Interviewer: The starting design is an 81-residue helical minibinder, and its target is pseudoazurin from Vibrio.

Target sequence: MKKYLLLVSLLLQSTSLIAQEHKIKMLDFGKDGGMVFEPGFIAAEPGDKITFIPTTSGHFVRSSLVPNGATEWLSTMDEEYSITVEKEGVYVYYCPPHLSMAMLGVIQVGKASGKIQVTEKMKSFNRRQIMNKQRIWSYLEQVEWTEK

Starting binder: DKIERIKKYIDFLLFDMFKKIEKYFIKNGEEEKLEKFKERIGAFWYRFFFLMRNKASEKVLIAFLRKLQAFRRRLMKFLSQ

Backbone model:
């Protein structure tokens, strides 16, 4: 009986290594207002798949910030677009025709560091937004940083 | 269908005006002079969101579009100096 408890514990630990798929809708209107990726913030692990769903037309995905060594993202208009995230850190992405309306999102993959550097880069990015200027900050507040 | 085309055109005009303000700023650097136009574009966008959320009629959207086009003409005249 004690050996079976050990085997179950090992099996439960191994399930944390199974890659997951995260679906993000591209919407004209969502819970966070107009022109949104929904959910706007997600936490993922290395090896997870991110799939952008063109639920309404007129949207595509471009990365604004990726961790060092990660591949930058660019989809085509109305494409159901999938990527596998391998590098740990903070990813920020947006819909290019709707940048001024803060159609953007944040993904944390595993551990996130470099809060000061990320924040400074996003201040420059935020100047290109006319409305919903607090949206990027409300998503970045959900990141769990490993450094102070 | 006609309502959807009107909405997409309004969306394009708002995007185009923002793009042109950025281009003007890069060339001239006059952020302070542009702030009133940026505030107005923001106001148009919030009003457009309100109209879309409340499923505004074709007639209401056309009236909004005419106001937006009038503002756009003033902006384009300013930017052409």
């Amino acid at each position: 009986m004690k050996k079976y408890l050990l085997l179950v514990s090992l099996l439960l630990q191994s399930t944390s290594l199974i890659a997951q798929e995260h679906k993000i809708k591209m919407l004209d209107f969502g819970k966070d207002g107009g022109m949104v990726f929904e959910p706007g913030f997600i936490a993922a692990e290395p090896g997870d798949k991110i799939t952008f769903i063109p639920t309404t037309s007129g949207h595509f995905v471009r990365s604004s910030l990726v961790p060092n060594g990660a591949t930058e993202w660019l989809s085509t208009m109305d494409e159901e677009y999938s990527i596998t995230v391998e590098k740990e850190g903070v990813y920020v992405y947006y819909c290019p025709p709707h940048l001024s309306m803060a159609m953007l999102g944040v993904i944390q993959v595993g551990k996130a560091s470099g809060k000061i550097q990320v924040t400074e880069k996003m201040k420059s990015f935020n100047r290109r937004q006319i409305m919903n200027k607090q949206r990027i900050w409300s998503y970045l507040e959900q990141v769990e940083w490993t450094e102070k | 269908d006609k309502i959807e085309r009107i909405k997409k055109y309004i969306d394009f005009l708002l995007f185009d005006m923002f793009k042109k303000i950025e281009k003007y700023f890069i060339k001239n650097g006059e952020e302070e002079k542009l702030e009133k136009f940026k505030e107005r574009i923001g106001a148009f966008w919030y009003r457009f969101f309100f109209l879309m959320r409340n499923k505004a009629s074709e007639k209401v959207l056309i009236a909004f579009l005419r106001k937006l086009q009038a503002f756009r003409r003033r902006l384009m005249k300013f930017l052409s100096q």

How does the binder sit?

Designer: Every structure and binding effect here is computed, and none is measured. Two helices face a patch made mostly of target loops. On helix 1, Lys8 and Asp11 hydrogen-bond to target Ser57 and His98 respectively, while Glu4 lies near the like-charged target Asp28. Phe15 rests on target Pro97, Phe18 lies against target Ser100, Arg128 and Ile130, and Glu22 forms a salt bridge with that arginine. On helix 2, Trp45, Tyr46, Phe49 and Met52 cover a largely nonpolar surface formed by target Phe29, Gly34, Met35, Met101 and Met131.

Interviewer: Each variant mutates the best binder so far, the incumbent, and is compared with it. What comes of Lys8 to Met, Phe18 to Asn, Lys38 to Glu and Trp45 to Phe?

Designer: A large predicted loss, with no reliable pose. Methionine cannot replace lysine's hydrogen bonds to target Ser57, and two aromatic side chains at the interface shrink. Any of these could contribute.

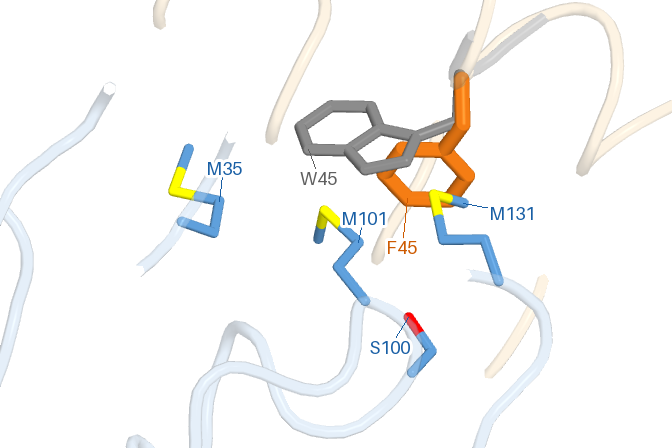
Trp45 to Phe overlaid on the earlier pose, with the old side chain gray, the new one orange, and target Met35, Met101 and Met131 blue. Here and below, any dashes link polar atoms that lie close in one sampled model; a bond that most other predictions lack is treated as absent in the text.

Interviewer: And Phe18 to Gln with Gly42 to Leu?

Designer: Predicted affinity is far lower, and the binder's placement is uncertain. Glutamine puts an amide where a ring meets target Ile130, while leucine may crowd the space glycine leaves beside target Ile130 and Met131.

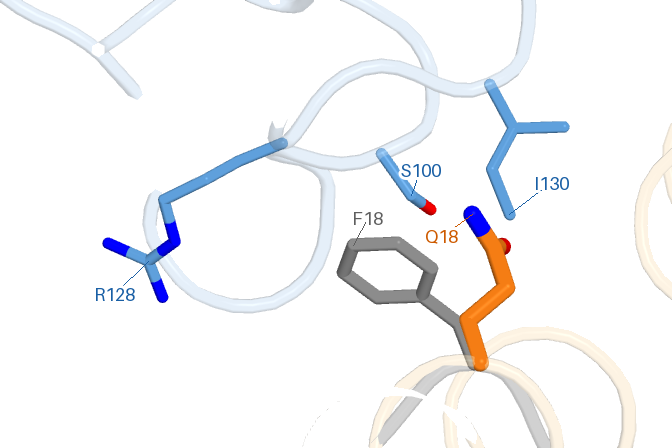
Phe18 to Gln on the earlier pose, beside target Ser100, Arg128 and Ile130.

Interviewer: What about Asp11 to Leu and Phe49 to Gln?

Designer: This variant underperforms badly in silico and has no convincing pose. Leucine's side chain cannot hydrogen-bond to target His98, and polar glutamine probably suits target Phe29 and Met35 less well than phenylalanine does.

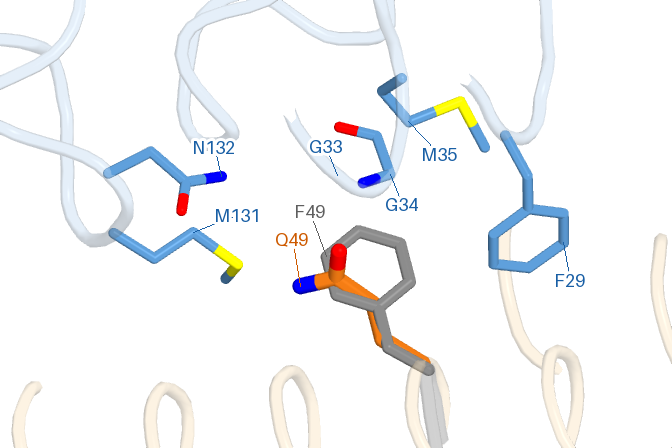
Phe49 to Gln on the earlier pose, near target Phe29, Gly34 and Met35.

Interviewer: Lys8 to Tyr with Phe15 to Met?

Designer: The pair is computed to be strongly unfavorable, leaving the new contacts unknown. Aromatic rings stack well on proline, so methionine may be a poorer partner for target Pro97. Tyrosine may also miss lysine's bonds to target Ser57.

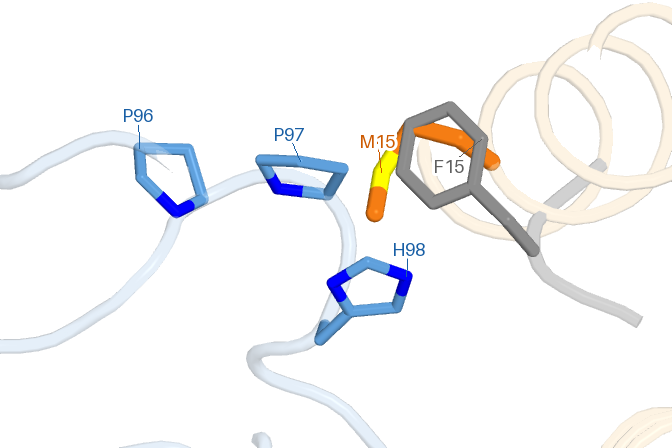
Phe15 to Met beside target Pro96, Pro97 and His98.

Interviewer: How about Phe18 to Asp, Glu22 to Gln, Ile41 to Arg and Met52 to Ile?

Designer: Predicted affinity falls sharply, and no dependable complex emerges. Two charged groups replace nonpolar ones near target Ile130, and neutral glutamine cannot keep the salt bridge to target Arg128. Both are plausible costs.

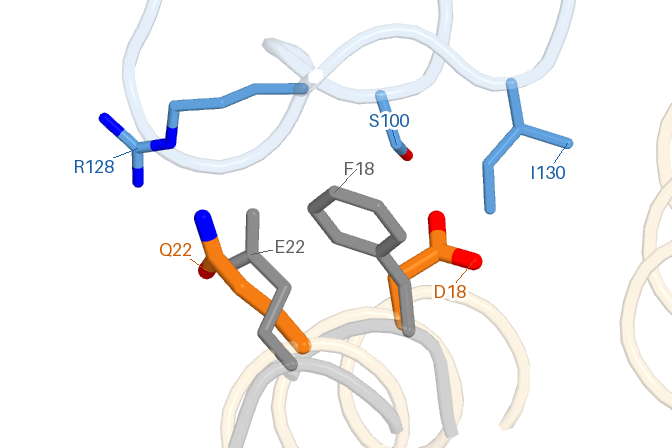
Phe18 to Asp and Glu22 to Gln on the earlier pose, with target Arg128 and Ile130.

Interviewer: What do Asp16 to Glu, Glu31 to Asp and Leu34 to Tyr do?

Designer: They give a predicted gain, and all three carry forward. None holds a steady target contact before or after, although binder Phe49 now also reaches target Met131. The effect may be indirect, as the contacts at the mutated positions don't explain it.

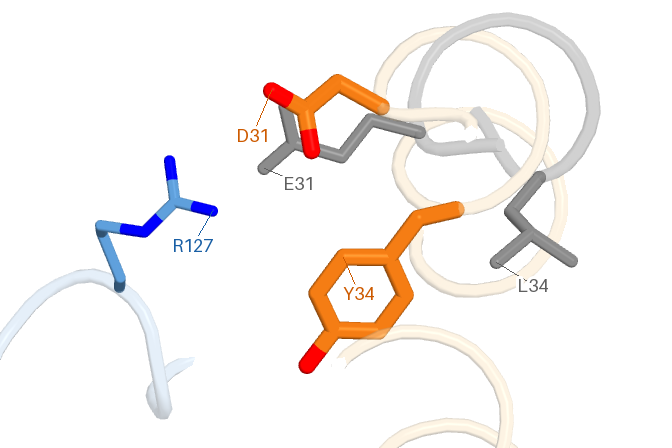
Glu31 to Asp and Leu34 to Tyr, shown with target Arg127.

Interviewer: Arg5 to Lys, Phe15 to Met and Phe50 to Lys?

Designer: That is a large predicted loss, without a trustworthy pose. Of these positions, only Phe15 steadily touches the target, which makes its ring a suspect. Replacing Phe50 with a charge could also disturb the binder's own packing.

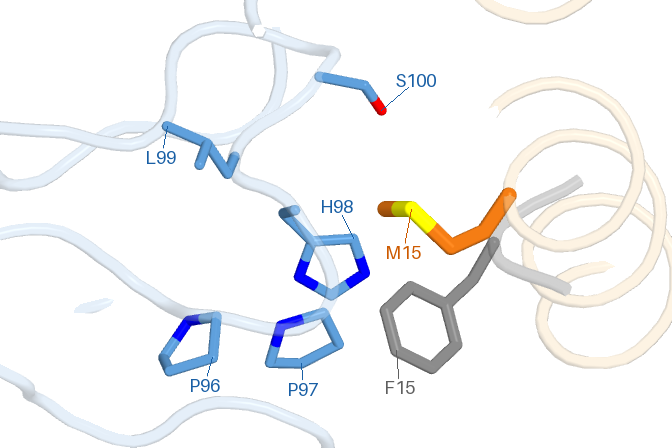
Phe15 to Met beside the target loop from Pro96 to Ser100.

Interviewer: And Phe18 to Thr, Glu22 to Asp and Gly42 to Tyr?

Designer: They are computed to be highly unfavorable, and the pose is unresolved. The shorter side chains may fall short of target Arg128, while tyrosine adds considerable bulk near target Ile130.

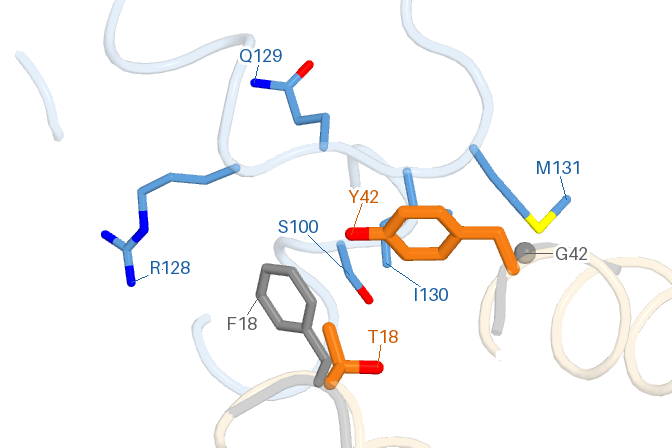
Gly42 to Tyr and Phe18 to Thr on the earlier pose, near target Arg128, Ile130 and Met131.

Interviewer: What happens with Phe18 to Thr, Lys38 to Phe, Tyr46 to Ser and Met52 to Phe?

Designer: Predicted affinity is much lower, with no clear binding arrangement. In the incumbent, Phe18 and Lys38 both lean on target Ile130, and Tyr46 covers target Met131. Small polar threonine and serine probably leave that nonpolar surface poorly covered.

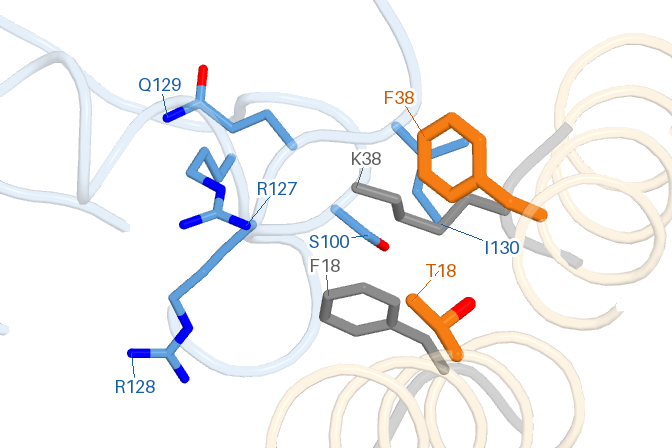
Phe18 to Thr and Lys38 to Phe near target Ser100, Arg128 and Ile130.

Interviewer: Lys8 to Ser, Ile41 to Gln and Phe49 to Tyr?

Designer: The variant underperforms in silico, and the binder shifts. Ser8 only grazes target Gly58, without lysine's bonds to target Ser57. Gln41 loses target Ile130, and Tyr49 keeps none of phenylalanine's contacts. Its hydroxyl may be awkward to bury among methionines, but that effect isn't isolated.

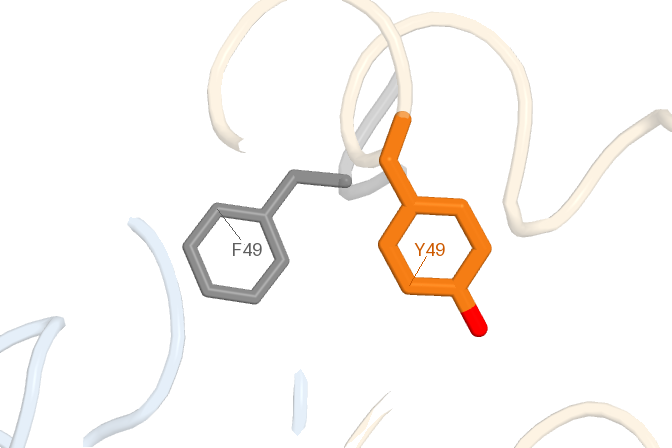
Phe49 to Tyr, with the old binder overlaid on the new pose.

Interviewer: How do Trp45 to Leu and Arg53 to Lys fare?

Designer: This variant outperforms the incumbent in silico and replaces it. Leu45 keeps tryptophan's contacts with target Met101 and Met131 and adds target Ile130, suggesting that a smaller aliphatic side chain fits well here. Lys53 rests on target Phe29 just as arginine does. The credit belongs to the pair.

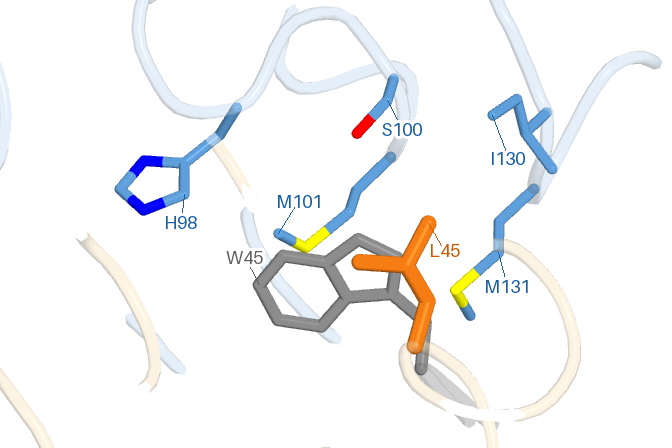
Trp45 to Leu among target Met101, Ile130 and Met131.

Interviewer: Phe15 to Lys, Phe18 to Met, Glu22 to Asp and Leu45 to Ala?

Designer: The predicted loss is large, and the binder cannot be placed reliably. A charged chain replaces the ring on target Pro96 and Pro97, and alanine offers little to target Met101. Several neighboring contacts probably weaken together.

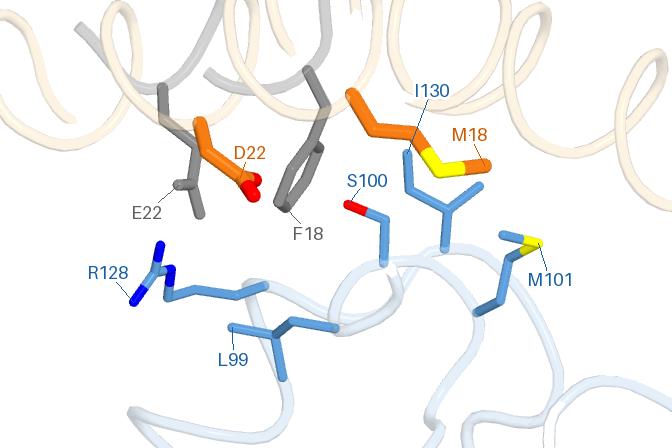
Phe18 to Met and Glu22 to Asp near target Ser100, Arg128 and Ile130.

Interviewer: What about Phe18 to Met, Glu30 to Lys and Phe49 to Met?

Designer: Predicted affinity is essentially unchanged, so the incumbent stays. Met18 keeps only target Ile130, and binder Glu22 loses its salt bridge. Meanwhile, Met49 retains phenylalanine's contacts and adds target Phe29, and binder Lys7 pairs with target Asp28. The gains and losses may cancel.

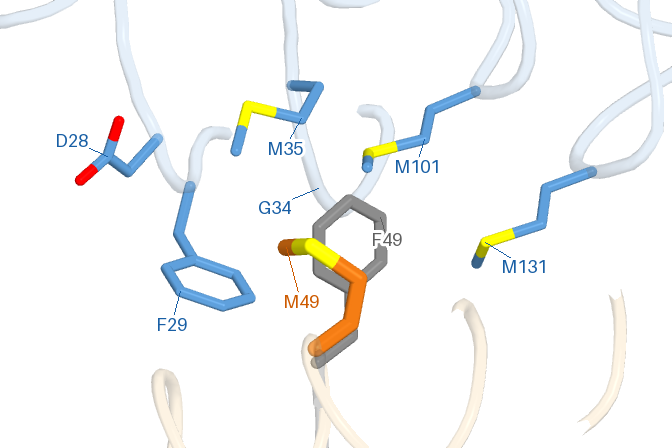
Phe49 to Met among target Phe29, Met35, Met101 and Met131.

Interviewer: And Glu4 to Asp, Tyr46 to Arg, Phe49 to Met and Leu68 to Val?

Designer: The combination is computed to be favorable, and all four carry forward. Met49 keeps target Gly34, Met35, Met101 and Met131, its flexible chain perhaps adapting well to them. Arg46 takes over tyrosine's contact with target Met131, while Asp4 and Val68 have no steady target partner. Binder Met52 gains target Asp28, and binder Leu45 loses target Met131. No single change clearly explains the result.

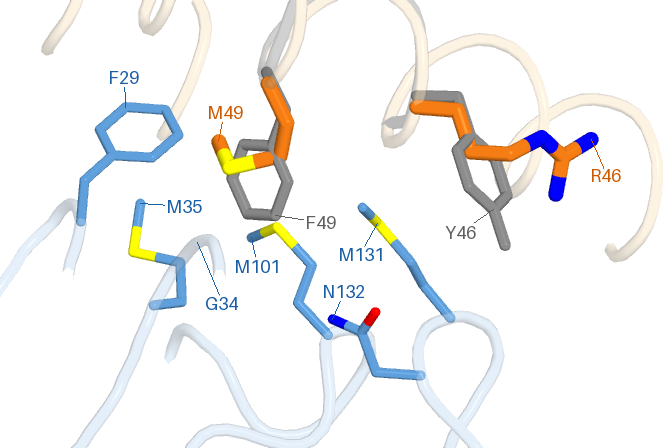
Phe49 to Met and Tyr46 to Arg near target Met35, Met101 and Met131.

Interviewer: Asp11 to Phe, Phe18 to Asn, Glu22 to Lys and Lys53 to Ile?

Designer: Predicted affinity drops steeply, with no credible pose. Phenylalanine cannot supply aspartate's hydrogen bond to target His98, Asn18 offers less nonpolar surface, and Lys22 would be expected to repel target Arg128.

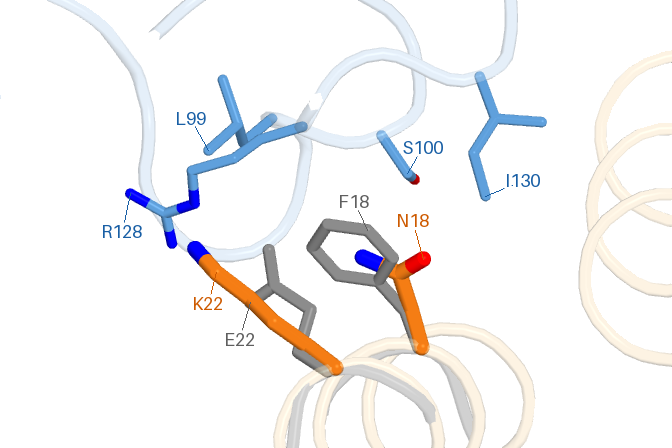
Phe18 to Asn and Glu22 to Lys on the earlier pose, by target Arg128 and Ile130.

Interviewer: What follows from Phe15 to Gln and Gly42 to Glu?

Designer: A large predicted loss. Gln15 touches target Pro97 and His98 and hydrogen-bonds to target Ser100, but gives up target Pro96. Glu42 brings a charge to the edge of target Ile130 and Met131. The new bond may not repay the cost of drawing polar groups out of water.

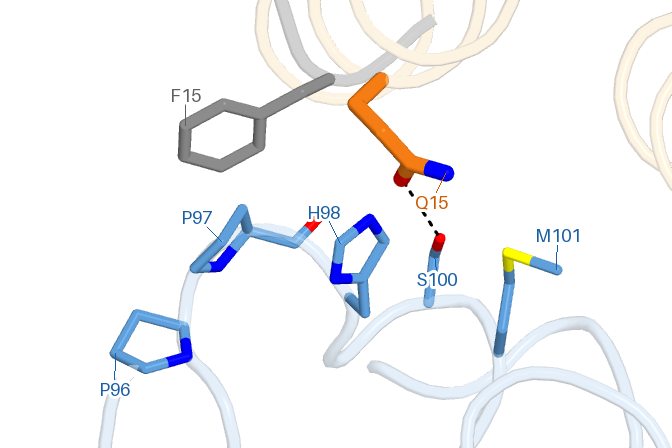
Phe15 to Gln with target Pro96, Pro97, His98 and Ser100.

Interviewer: Lys8 to Leu with Met49 to Ile?

Designer: It underperforms in silico by a wide margin. Leu8 touches target Ser57 without hydrogen bonds, although binder Asp4 and Lys7 now supply some. Ile49 gains target Phe29 and loses target Met131. Lysine's particular bonds may matter, or branched isoleucine may fit less well than methionine.

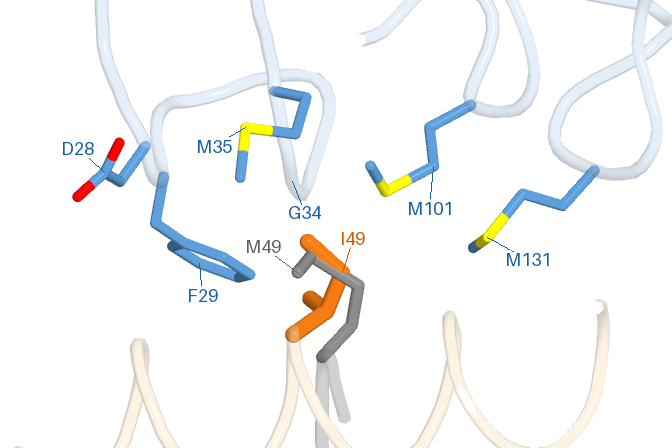
Met49 to Ile near target Phe29, Met35, Met101 and Met131.

Interviewer: How about Lys8 to Arg, Ile41 to Asn, Arg46 to Leu and Lys53 to Glu?

Designer: These are computed to be very unfavorable. Arg8 trades the bonds to target Ser57 for a salt bridge with target Asp78, so positive charge alone may not suffice there. The other three keep their partners, though Glu53 adds negative charge beside target Phe29, and binder Met52 loses target Asp28.

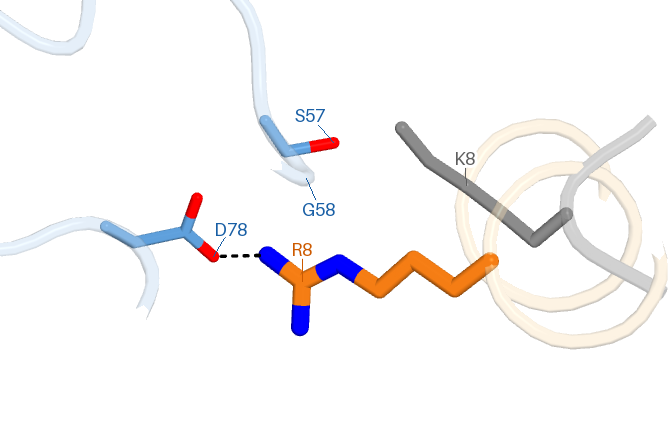
Lys8 to Arg with target Ser57, Gly58 and Asp78.

Interviewer: And Phe15 to Met, Phe18 to Met and Ile26 to Leu?

Designer: Predicted affinity is far lower. Met15 loses target Pro96 while gaining target His98 and Met101, Met18 loses target Arg128, and position 26 stays off the interface. Met18 also appears in a neutral variant, whereas every Met15 variant fares poorly, so position 15 is the likelier cause.

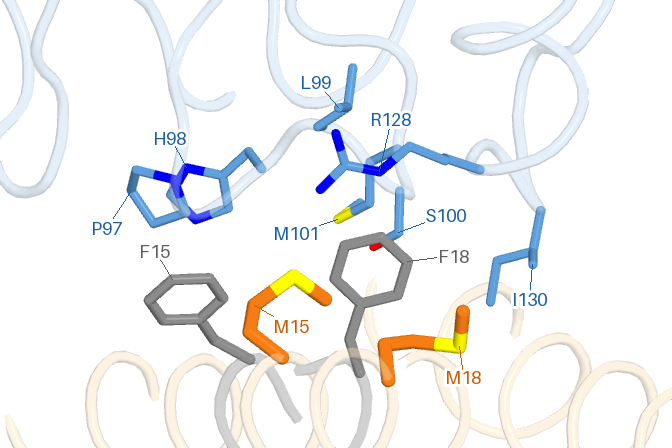
Phe18 to Met and Phe15 to Met near target Pro97, Ser100 and Ile130.

Interviewer: Which design comes out best overall?

Designer: The one carrying Glu4 to Asp, Asp16 to Glu, Glu31 to Asp, Leu34 to Tyr, Trp45 to Leu, Tyr46 to Arg, Phe49 to Met, Arg53 to Lys and Leu68 to Val. It far outperforms the starting design in silico, and its interface is predicted with confidence.

Final binder: DKIDRIKKYIDFLLFEMFKKIEKYFIKNGEDEKYEKFKERIGAFLRRFMFLMKNKASEKVLIAFLRKVQAFRRRLMKFLSQ

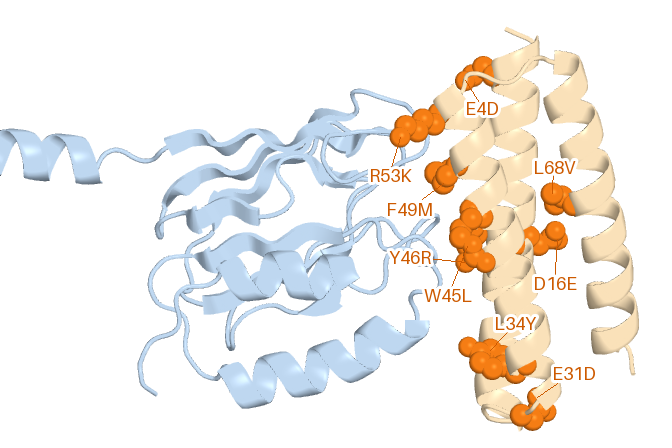
The final complex, with the target pale blue, the binder pale orange and side chains that differ from the start as orange spheres.

Interviewer: What does this target want from a binder?

Designer: The mutations come in groups, so lessons about single positions are inferences. On helix 1, the predictions favor two aromatic rings: Phe15 on target Pro96 and Pro97, and Phe18 against target Ser100, Arg128 and Ile130. Polar partners flank them, with Lys8 bonding to target Ser57, Asp11 to target His98 and Glu22 to target Arg128.

On helix 2, they favor nonpolar side chains that need not be aromatic, with Leu45 on target Met101 and Ile130 and Met49 among the target's methionines. Long side chains complete the cover: Lys38 on target Ile130, Arg46 on target Met131, and Met52 and Lys53 on target Phe29.

The predictions disfavor variants that replace binder Lys8, Asp11 or Phe15, put polar groups at positions 18 or 49, or add bulk at Gly42. An added hydrogen bond or salt bridge does not guarantee higher predicted affinity when the existing contacts are given up.